# Fitting a minibinder to a mixed nonpolar and polar surface

A surface that mixes nonpolar and polar groups asks two things of a binder: to cover the hydrocarbon closely, and to offer new partners to any polar groups that lose their water. The target here, a CAP domain-containing protein from an unclassified Amycolatopsis, posed this problem with valine, leucine and tyrosine lying near glutamines and threonines. All structures and binding changes described below came from a model's predictions, and none was measured.

Target sequence: MFRKMVACGATAVLAALVPGWATPASASVADLYPAQVLQLTNSNRVQNGCKALTSDPQLAVAAQAHNDEMAKYRYFSHTGRKGEGPAARIVDAGYRWAQWAENIAAGQRTPTAVVDAWMHSPVHRANILNCSLREIGIGYSVDSAKKAYWTQDFGTPRT

Starting minibinder, 77 residues: SEAFKKEFAAASPEVQKIVRSMGEKLKKAKVEGPKALDAVLEDFEKQVDKVKDPEQKPRLQRLFAAQYLQVLRELAQ

Folding the sequences together gives this model.
Amino acid sequence: MFRKMVACGATAVLAALVPGWATPASASVADLYPAQVLQLTNSNRVQNGCKALTSDPQLAVAAQAHNDEMAKYRYFSHTGRKGEGPAARIVDAGYRWAQWAENIAAGQRTPTAVVDAWMHSPVHRANILNCSLREIGIGYSVDSAKKAYWTQDFGTPRT
Amino acid sequence: SEAFKKEFAAASPEVQKIVRSMGEKLKKAKVEGPKALDAVLEDFEKQVDKVKDPEQKPRLQRLFAAQYLQVLRELAQ
């Protein structure tokens, strides 16, 4: 039972987990929120006829790095401080995309709040419900003023 | 599950009590819906802050993560 829990949803989000779950200290809220965002995102996709997304560690690196930059420098944009867009960050993380998309949000306190907000925004909802996307990475950060930042980086790998 | 049982047995009575309580809250939240799961995570954060023992705090975090991720796996099926 509990080995499955370590190997399941959060393992997909935390794909770099070492063998045996007893070693990682990946249990703070910051580590668990992406797992719930993934579950809620996939629940919406399945309800709307898409396949569930698989977590990808390279997309997670890209999403988390951008999220951390937004929180550290307190800005909110798809464009990073070096002028780079999401596609460049995804390539820099080592993900060779055939397709990509990015959703960002700031201020929502919980996974339910952020996924609800994205689903009620036509542009963000279109990314979540794009059935051609296959993989996802999710970032979560909190700035010094306790404002939360969220990133979804979606991809379809180049074959 | 054997790794969880071993880690739980090594937990202090305080941590064991929290883990049992959080497990019950997770069971209810699974049925109630995603907002209830949000609330369990917020409660977990408060419970972790109360545990000062440097060996027991990471243990609580690992035990809860195992319970929480199992619930998410069940919801994904």
């Amino acid at each position: 039972m509990f080995r499955k829990m370590v190997a399941c949803g959060a393992t997909a989000v935390l794909a770099a987990l070492v063998p045996g779950w007893a070693t990682p200290a990946s249990a703070s809220v910051a580590d668990l929120y992406p797992a719930q965002v993934l579950q809620l995102t996939n629940s919406n996709r399945v309800q709307n006829g898409c396949k569930a997304l698989t977590s990808d560690p390279q997309l997670a690196v890209a999403a988390q790095a951008h999220n951390d930059e937004m929180a550290k420098y307190r800005y909110f944009s798809h464009t990073g401080r070096k002028g780079e867009g999401p596609a460049a960050r995804i390539v820099d993380a080592g993900y060779r995309w055939a397709q990509w998309a990015e959703n960002i949000a700031a201020g929502q306190r919980t996974p339910t709040a952020v996924v609800d907000a994205w689903m009620h925004s036509p542009v963000h909802r279109a990314n979540i419900l794009n059935c051609s996307l296959r993989e996802i990475g999710i970032g979560y950060s909190v700035d010094s003023a306790k404002k939360a930042y969220w990133t979804q980086d979606f991809g379809t790998p180049r074959t | 599950s054997e790794a969880f049982k071993k880690e739980f047995a090594a937990a202090s009575p305080e941590v064991q009590k929290i883990v049992r309580s959080m497990g019950e809250k997770l069971k209810k939240a699974k049925v109630e819906g995603p907002k209830a799961l949000d609330a369990v995570l917020e409660d977990f954060e408060k419970q972790v802050d109360k545990v000062k023992d440097p060996e027991q705090k990471p243990r609580l975090q690992r035990l809860f993560a195992a319970q929480y991720l199992q619930v998410l796996r069940e919801l994904a099926q």

The binder began with helices 3 and 4 against the target helix that carries V29, L32, Y33 and Q36, while its helix 1 touched target W21. Each mutant was made from the best design so far, called the parent, and compared with it. From here on, residues belong to the binder unless marked as the target's.

## Helix 4 and helix 1

The first change, L69M in helix 4, left predicted binding about the same and was not kept. Leucine had rested against target L32, whereas methionine reached target A35. One nonpolar contact apparently stood in for another.

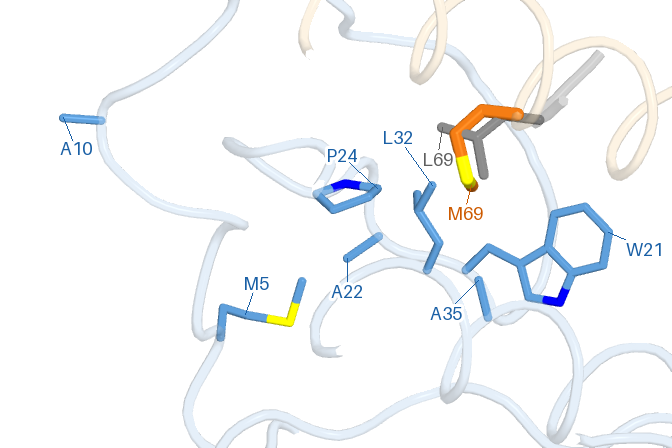
L69M is shown with the old side chain in gray, the new one in orange, and target residues including L32 and A35 in blue. These views use one predicted model apiece and draw its polar contacts as dashes; the discussion ignores those that don't recur across predictions.

In helix 1, F4Y brought neither a predicted gain nor a loss, so the parent stayed. Phenylalanine had leaned on target W21, but the binder shifted and tyrosine found no lasting partner. This suggested that the original aromatic contact was dispensable.

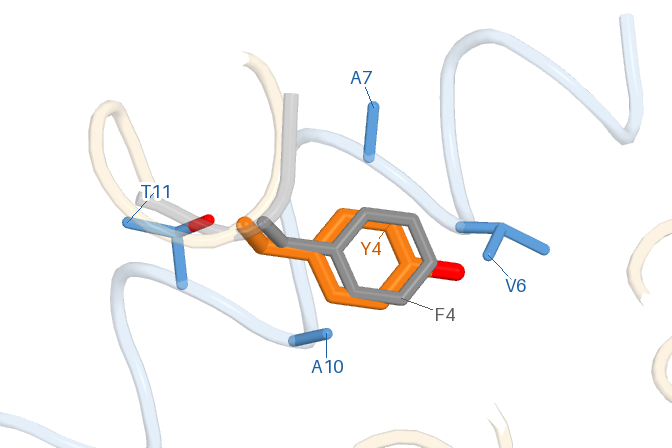
F4Y is shown near target V6, A7, A10 and T11, with the old binder laid onto the new pose.

Q61V, in helix 4, gave a predicted gain and became the parent. Glutamine had only grazed target loop residues A27 and S28, while valine settled against both. The binder also moved, and E45 gained a hydrogen bond to target Y33. A compact nonpolar side chain may have fitted these small residues better than a long, flexible amide, though the new bond could also have contributed.

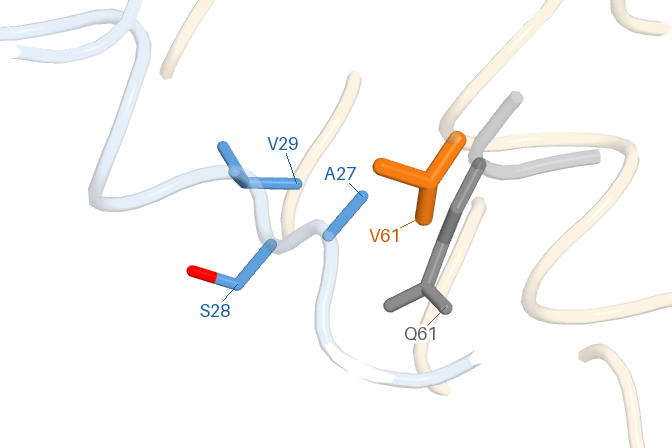
Q61V is shown beside target A27, S28 and V29.

Further along helix 4, Q67M added a predicted gain and was carried forward with V61. Neither glutamine nor methionine held a consistent contact with the target, so direct contacts did not explain the result. The binder changed position, which hinted at an indirect effect.

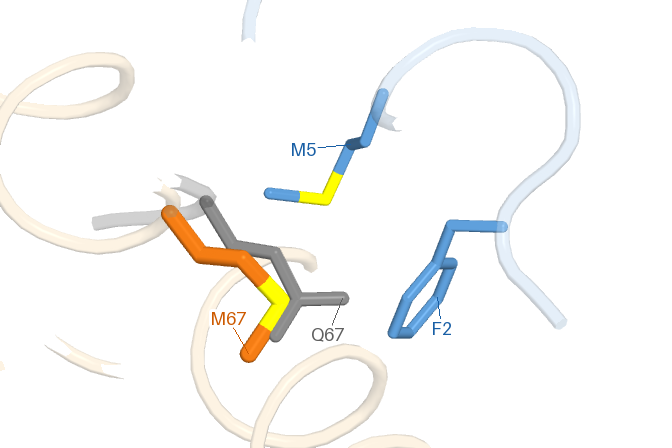
Q67M is shown with target F2 and M5.

## The face opposite target V29 to Q36

L37Y, in helix 3, caused a large predicted loss and was discarded. Both side chains only brushed target Q36, but in the mutant that glutamine lost its hydrogen bonds with D38 and the backbone of P34. The bulkier ring probably disturbed its neighbors' polar contacts while adding little of its own.

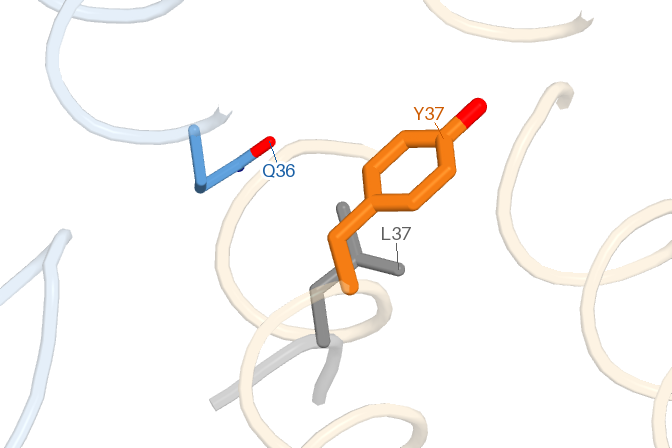
L37Y is shown next to target Q36.

A large predicted loss also followed Y68A in helix 4, and the parent kept its tyrosine. The ring had lain against target L32 and Q36 and hydrogen-bonded to the latter, whereas alanine scarcely reached target L32. The binder shifted, taking L41 and A65 off that leucine too. New contacts, of L37 with target Q36 and R62 with target P24, evidently could not make up for the lost packing.

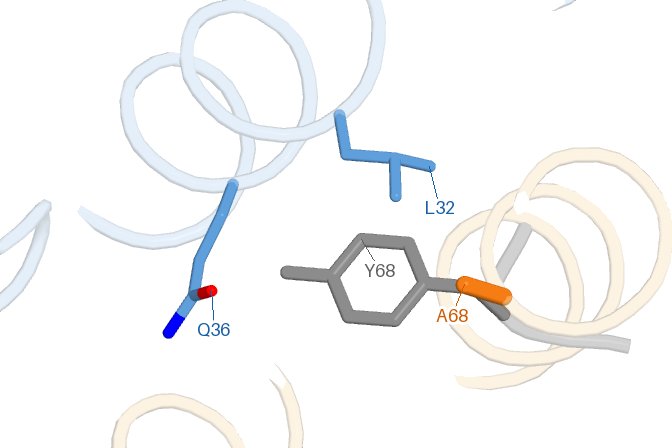
Y68A is shown with target L32 and Q36.

The helix 3 change L41I produced a large predicted loss and was dropped. Leucine had contacted target L32 and Y33, but isoleucine met target V29 and Y33 in an altered pose, and the bond from E45 to target Y33 disappeared. Isoleucine has the same atoms as leucine but branches closer to the backbone, so shape seemed to matter here as well as hydrophobicity.

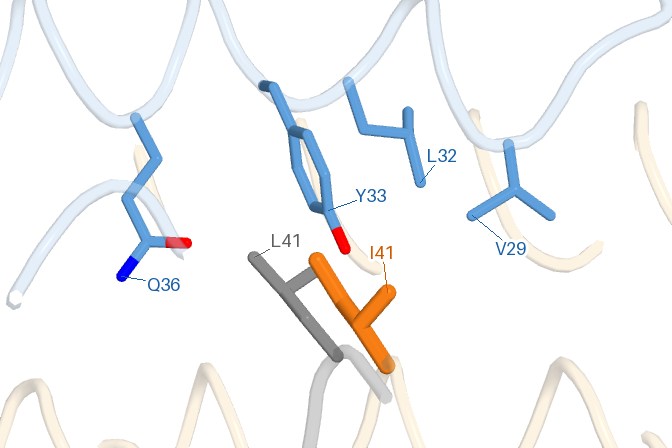
L41I is shown among target V29, L32, Y33 and Q36.

One turn along the helix, E45I led to a predicted loss, leaving the parent in place. Isoleucine preserved the packing against target V29 and Y33 but could not accept a hydrogen bond from the tyrosine, as glutamate had. As the binder moved, F44 also came off target V29 and A65 off target L32. The polar link may have helped to align the surrounding nonpolar contacts.

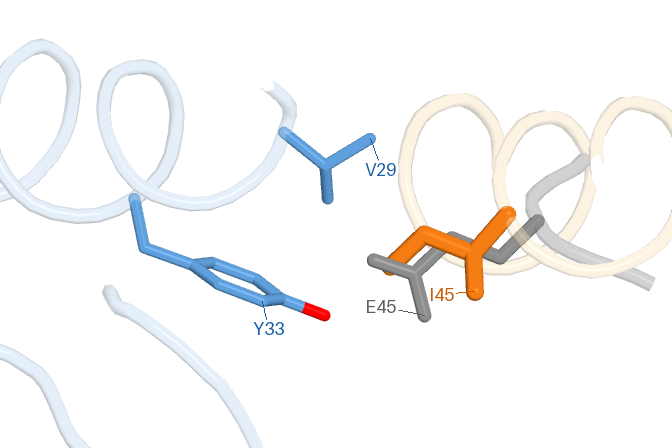
E45I is shown against target V29 and Y33.

Back at position 41, L41E was rejected with a large predicted loss. The model could not place this mutant reliably, so its contacts were unknown. Replacing the leucine that had covered target L32 and Y33 would probably have buried a charge, which is costly without a partner. Together with the isoleucine mutant, this pointed to a need for both leucine's shape and its nonpolar character.

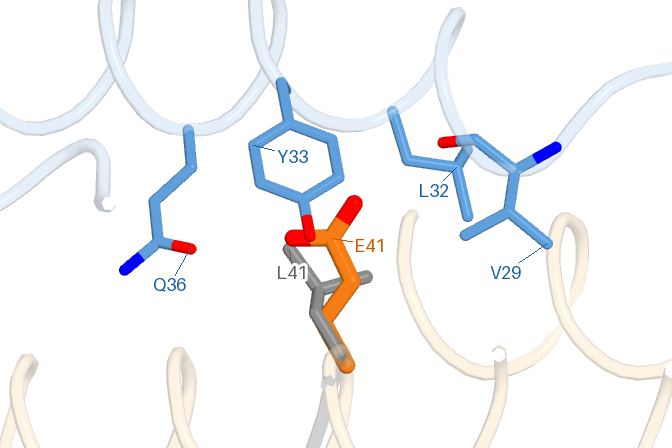
L41E is shown laid onto the parent's pose, near target V29, L32, Y33 and Q36.

Y68H likewise gave a large predicted loss and was not kept. No dependable binding arrangement emerged to compare with tyrosine's contacts at target L32 and Q36. Histidine is aromatic and can form hydrogen bonds, but its smaller, more polar ring may have been a poor cover for the target leucine.

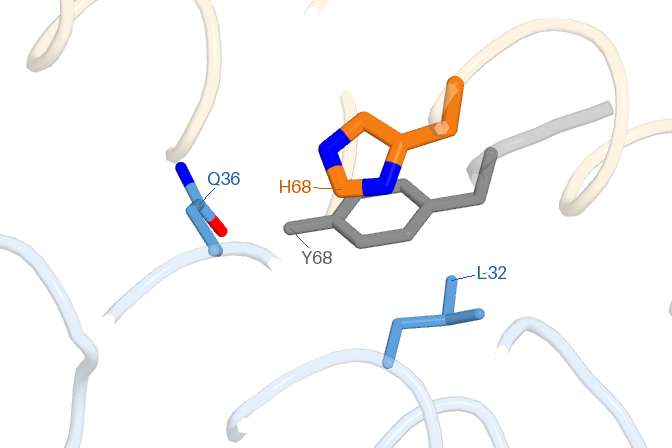
Y68H is shown with target L32 and Q36.

## Around target V29 and L32

F44M, in helix 3, delivered a large predicted gain and joined V61 and M67 in the parent. Methionine touched target V29 as phenylalanine had, but the binder resettled and D38 gained a contact with target P111. Meanwhile, F64 eased away from target L32, and both Y68 and the P34 backbone lost their hydrogen bonds to target Q36. A flexible chain in place of a rigid ring may have allowed a better overall fit, one that outweighed those bonds.

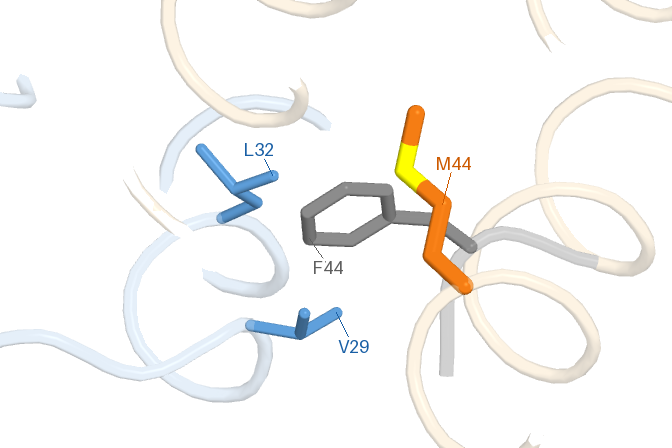
F44M is shown beside target V29 and L32.

On this new parent, Y68F made no appreciable predicted difference, and tyrosine stayed. Phenylalanine maintained the contact with target L32 and added packing against target Q36. Tyrosine had already lost its hydrogen bond in this pose, which may explain why its hydroxyl was expendable. Alongside the alanine and histidine mutants, although they came from an earlier parent, this suggested that a large, mostly nonpolar ring was the useful feature.

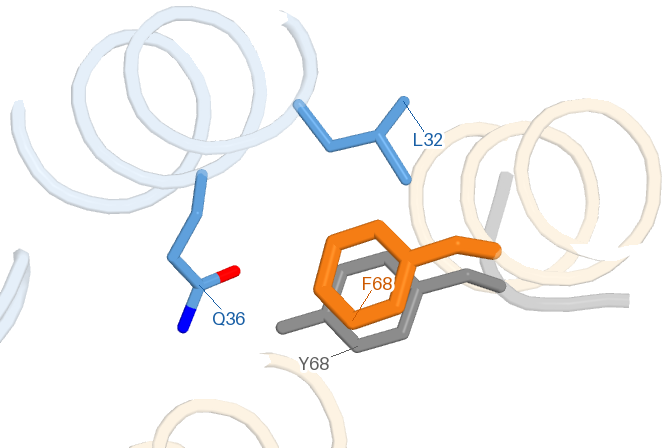
Y68F is shown with target L32 and Q36.

With V48F in helix 3 came a large predicted loss, so valine remained. It had lightly touched target V29, and the much larger phenylalanine still only skimmed target A27 and V29. The binder shifted, restoring the contact of F64 with target L32 and the bond from Y68 to target Q36. The added bulk may have pushed it out of the fit that M44 had allowed.

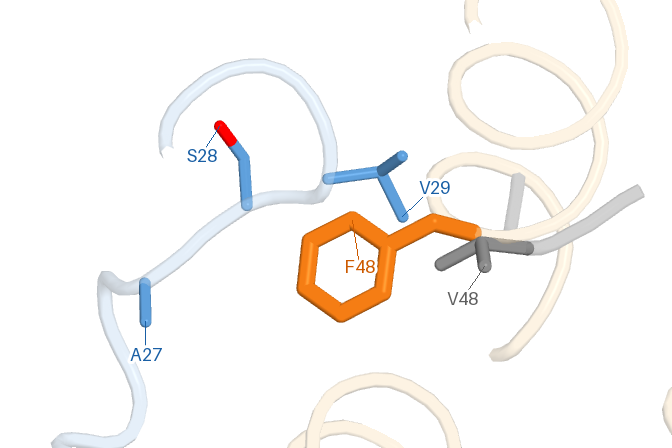
V48F is shown near target A27, S28 and V29.

## The middle of helix 4

The F64N mutant showed a large predicted loss and was set aside. Phenylalanine had made only glancing contact with target V29 and L32, and asparagine made none that persisted. Elsewhere, E7 met target W21, while L37 touched target Q36 and Y68 bonded to it. These contacts did not account for so large a loss. The ring may have supported the binder's own helix packing, a role that suits small, polar asparagine poorly.

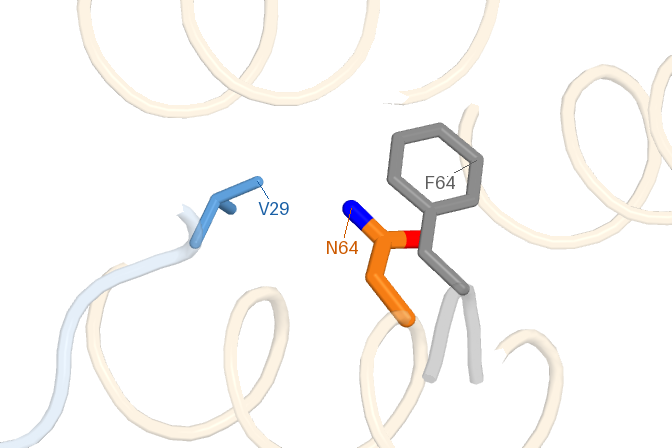
F64N is shown with target V29.

Next door, L63Q was roughly neutral for predicted binding and was not adopted. Neither residue engaged the target steadily, although L41 picked up a contact with target P111. Lying away from the interface, this position seemed able to accept a polar side chain.

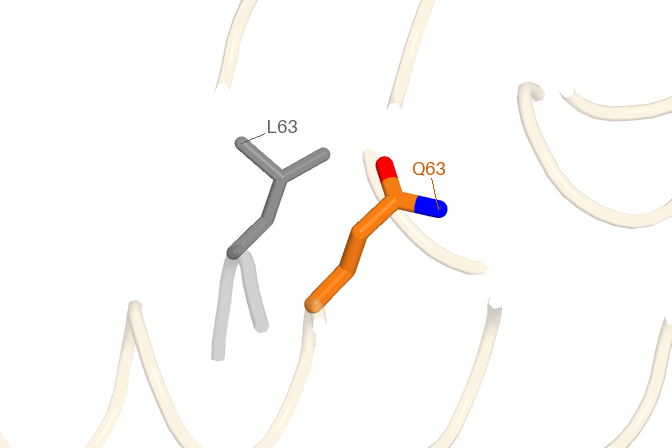
L63Q is shown with no target residue close enough to be drawn.

L69E resulted in a large predicted loss, and the parent stood. Its leucine lay against target L14 and L32, whereas glutamate merely skirted target A16, V18, G20 and L32. Y68 regained packing and a hydrogen bond with target Q36, but D38 lost its packing against target P111 and T112, and E45 its bond to target Y33. Since methionine had been tolerated in the starting design, the likely cause was a charge in nonpolar surroundings.

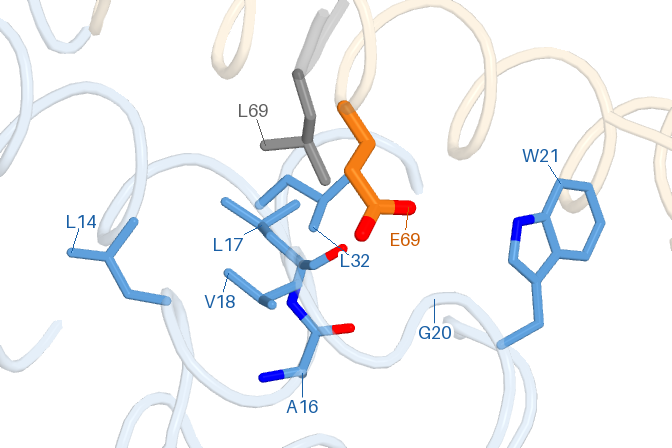
L69E is shown among target L14, A16, L17, V18, G20, W21 and L32.

## The whole interface

The best design combined Q61V, Q67M and F44M. It had a confidently modelled interface and a large predicted gain over the start.

Final sequence: SEAFKKEFAAASPEVQKIVRSMGEKLKKAKVEGPKALDAVLEDMEKQVDKVKDPEQKPRLVRLFAAMYLQVLRELAQ

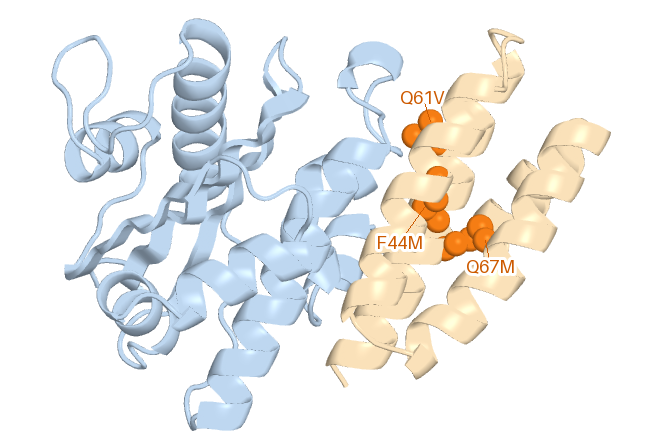
The final complex is shown with the target in pale blue, the binder in pale orange, and the side chains changed by F44M, Q61V and Q67M as orange spheres.

For this target, the predictions favored a closely fitted nonpolar cover over target V29, L32 and Y33. That meant leucine at binder position 41, methionine over phenylalanine at 44, tyrosine or phenylalanine at 68, and a nonpolar chain such as leucine at 69. At the edge, they preferred valine at 61 against target A27 and S28. They also favored M67 and F64, for reasons that direct contacts left unclear.

Polar contacts flanked this cover. Glutamate at 45, bonded to target Y33, was preferred to isoleucine. D38 hydrogen-bonded to target Q36, T110 and T112, and L72 lay against target A35, Q36 and Q39, though neither position was varied.

The predictions disfavored negative charge at 41 or 69, branching near the backbone at 41, bulky rings at 37 or 48, and smaller or more polar replacements for the rings at 64 and 68. Overall, they appeared to reward the fit of helices 3 and 4 as a whole more than any individual hydrogen bond.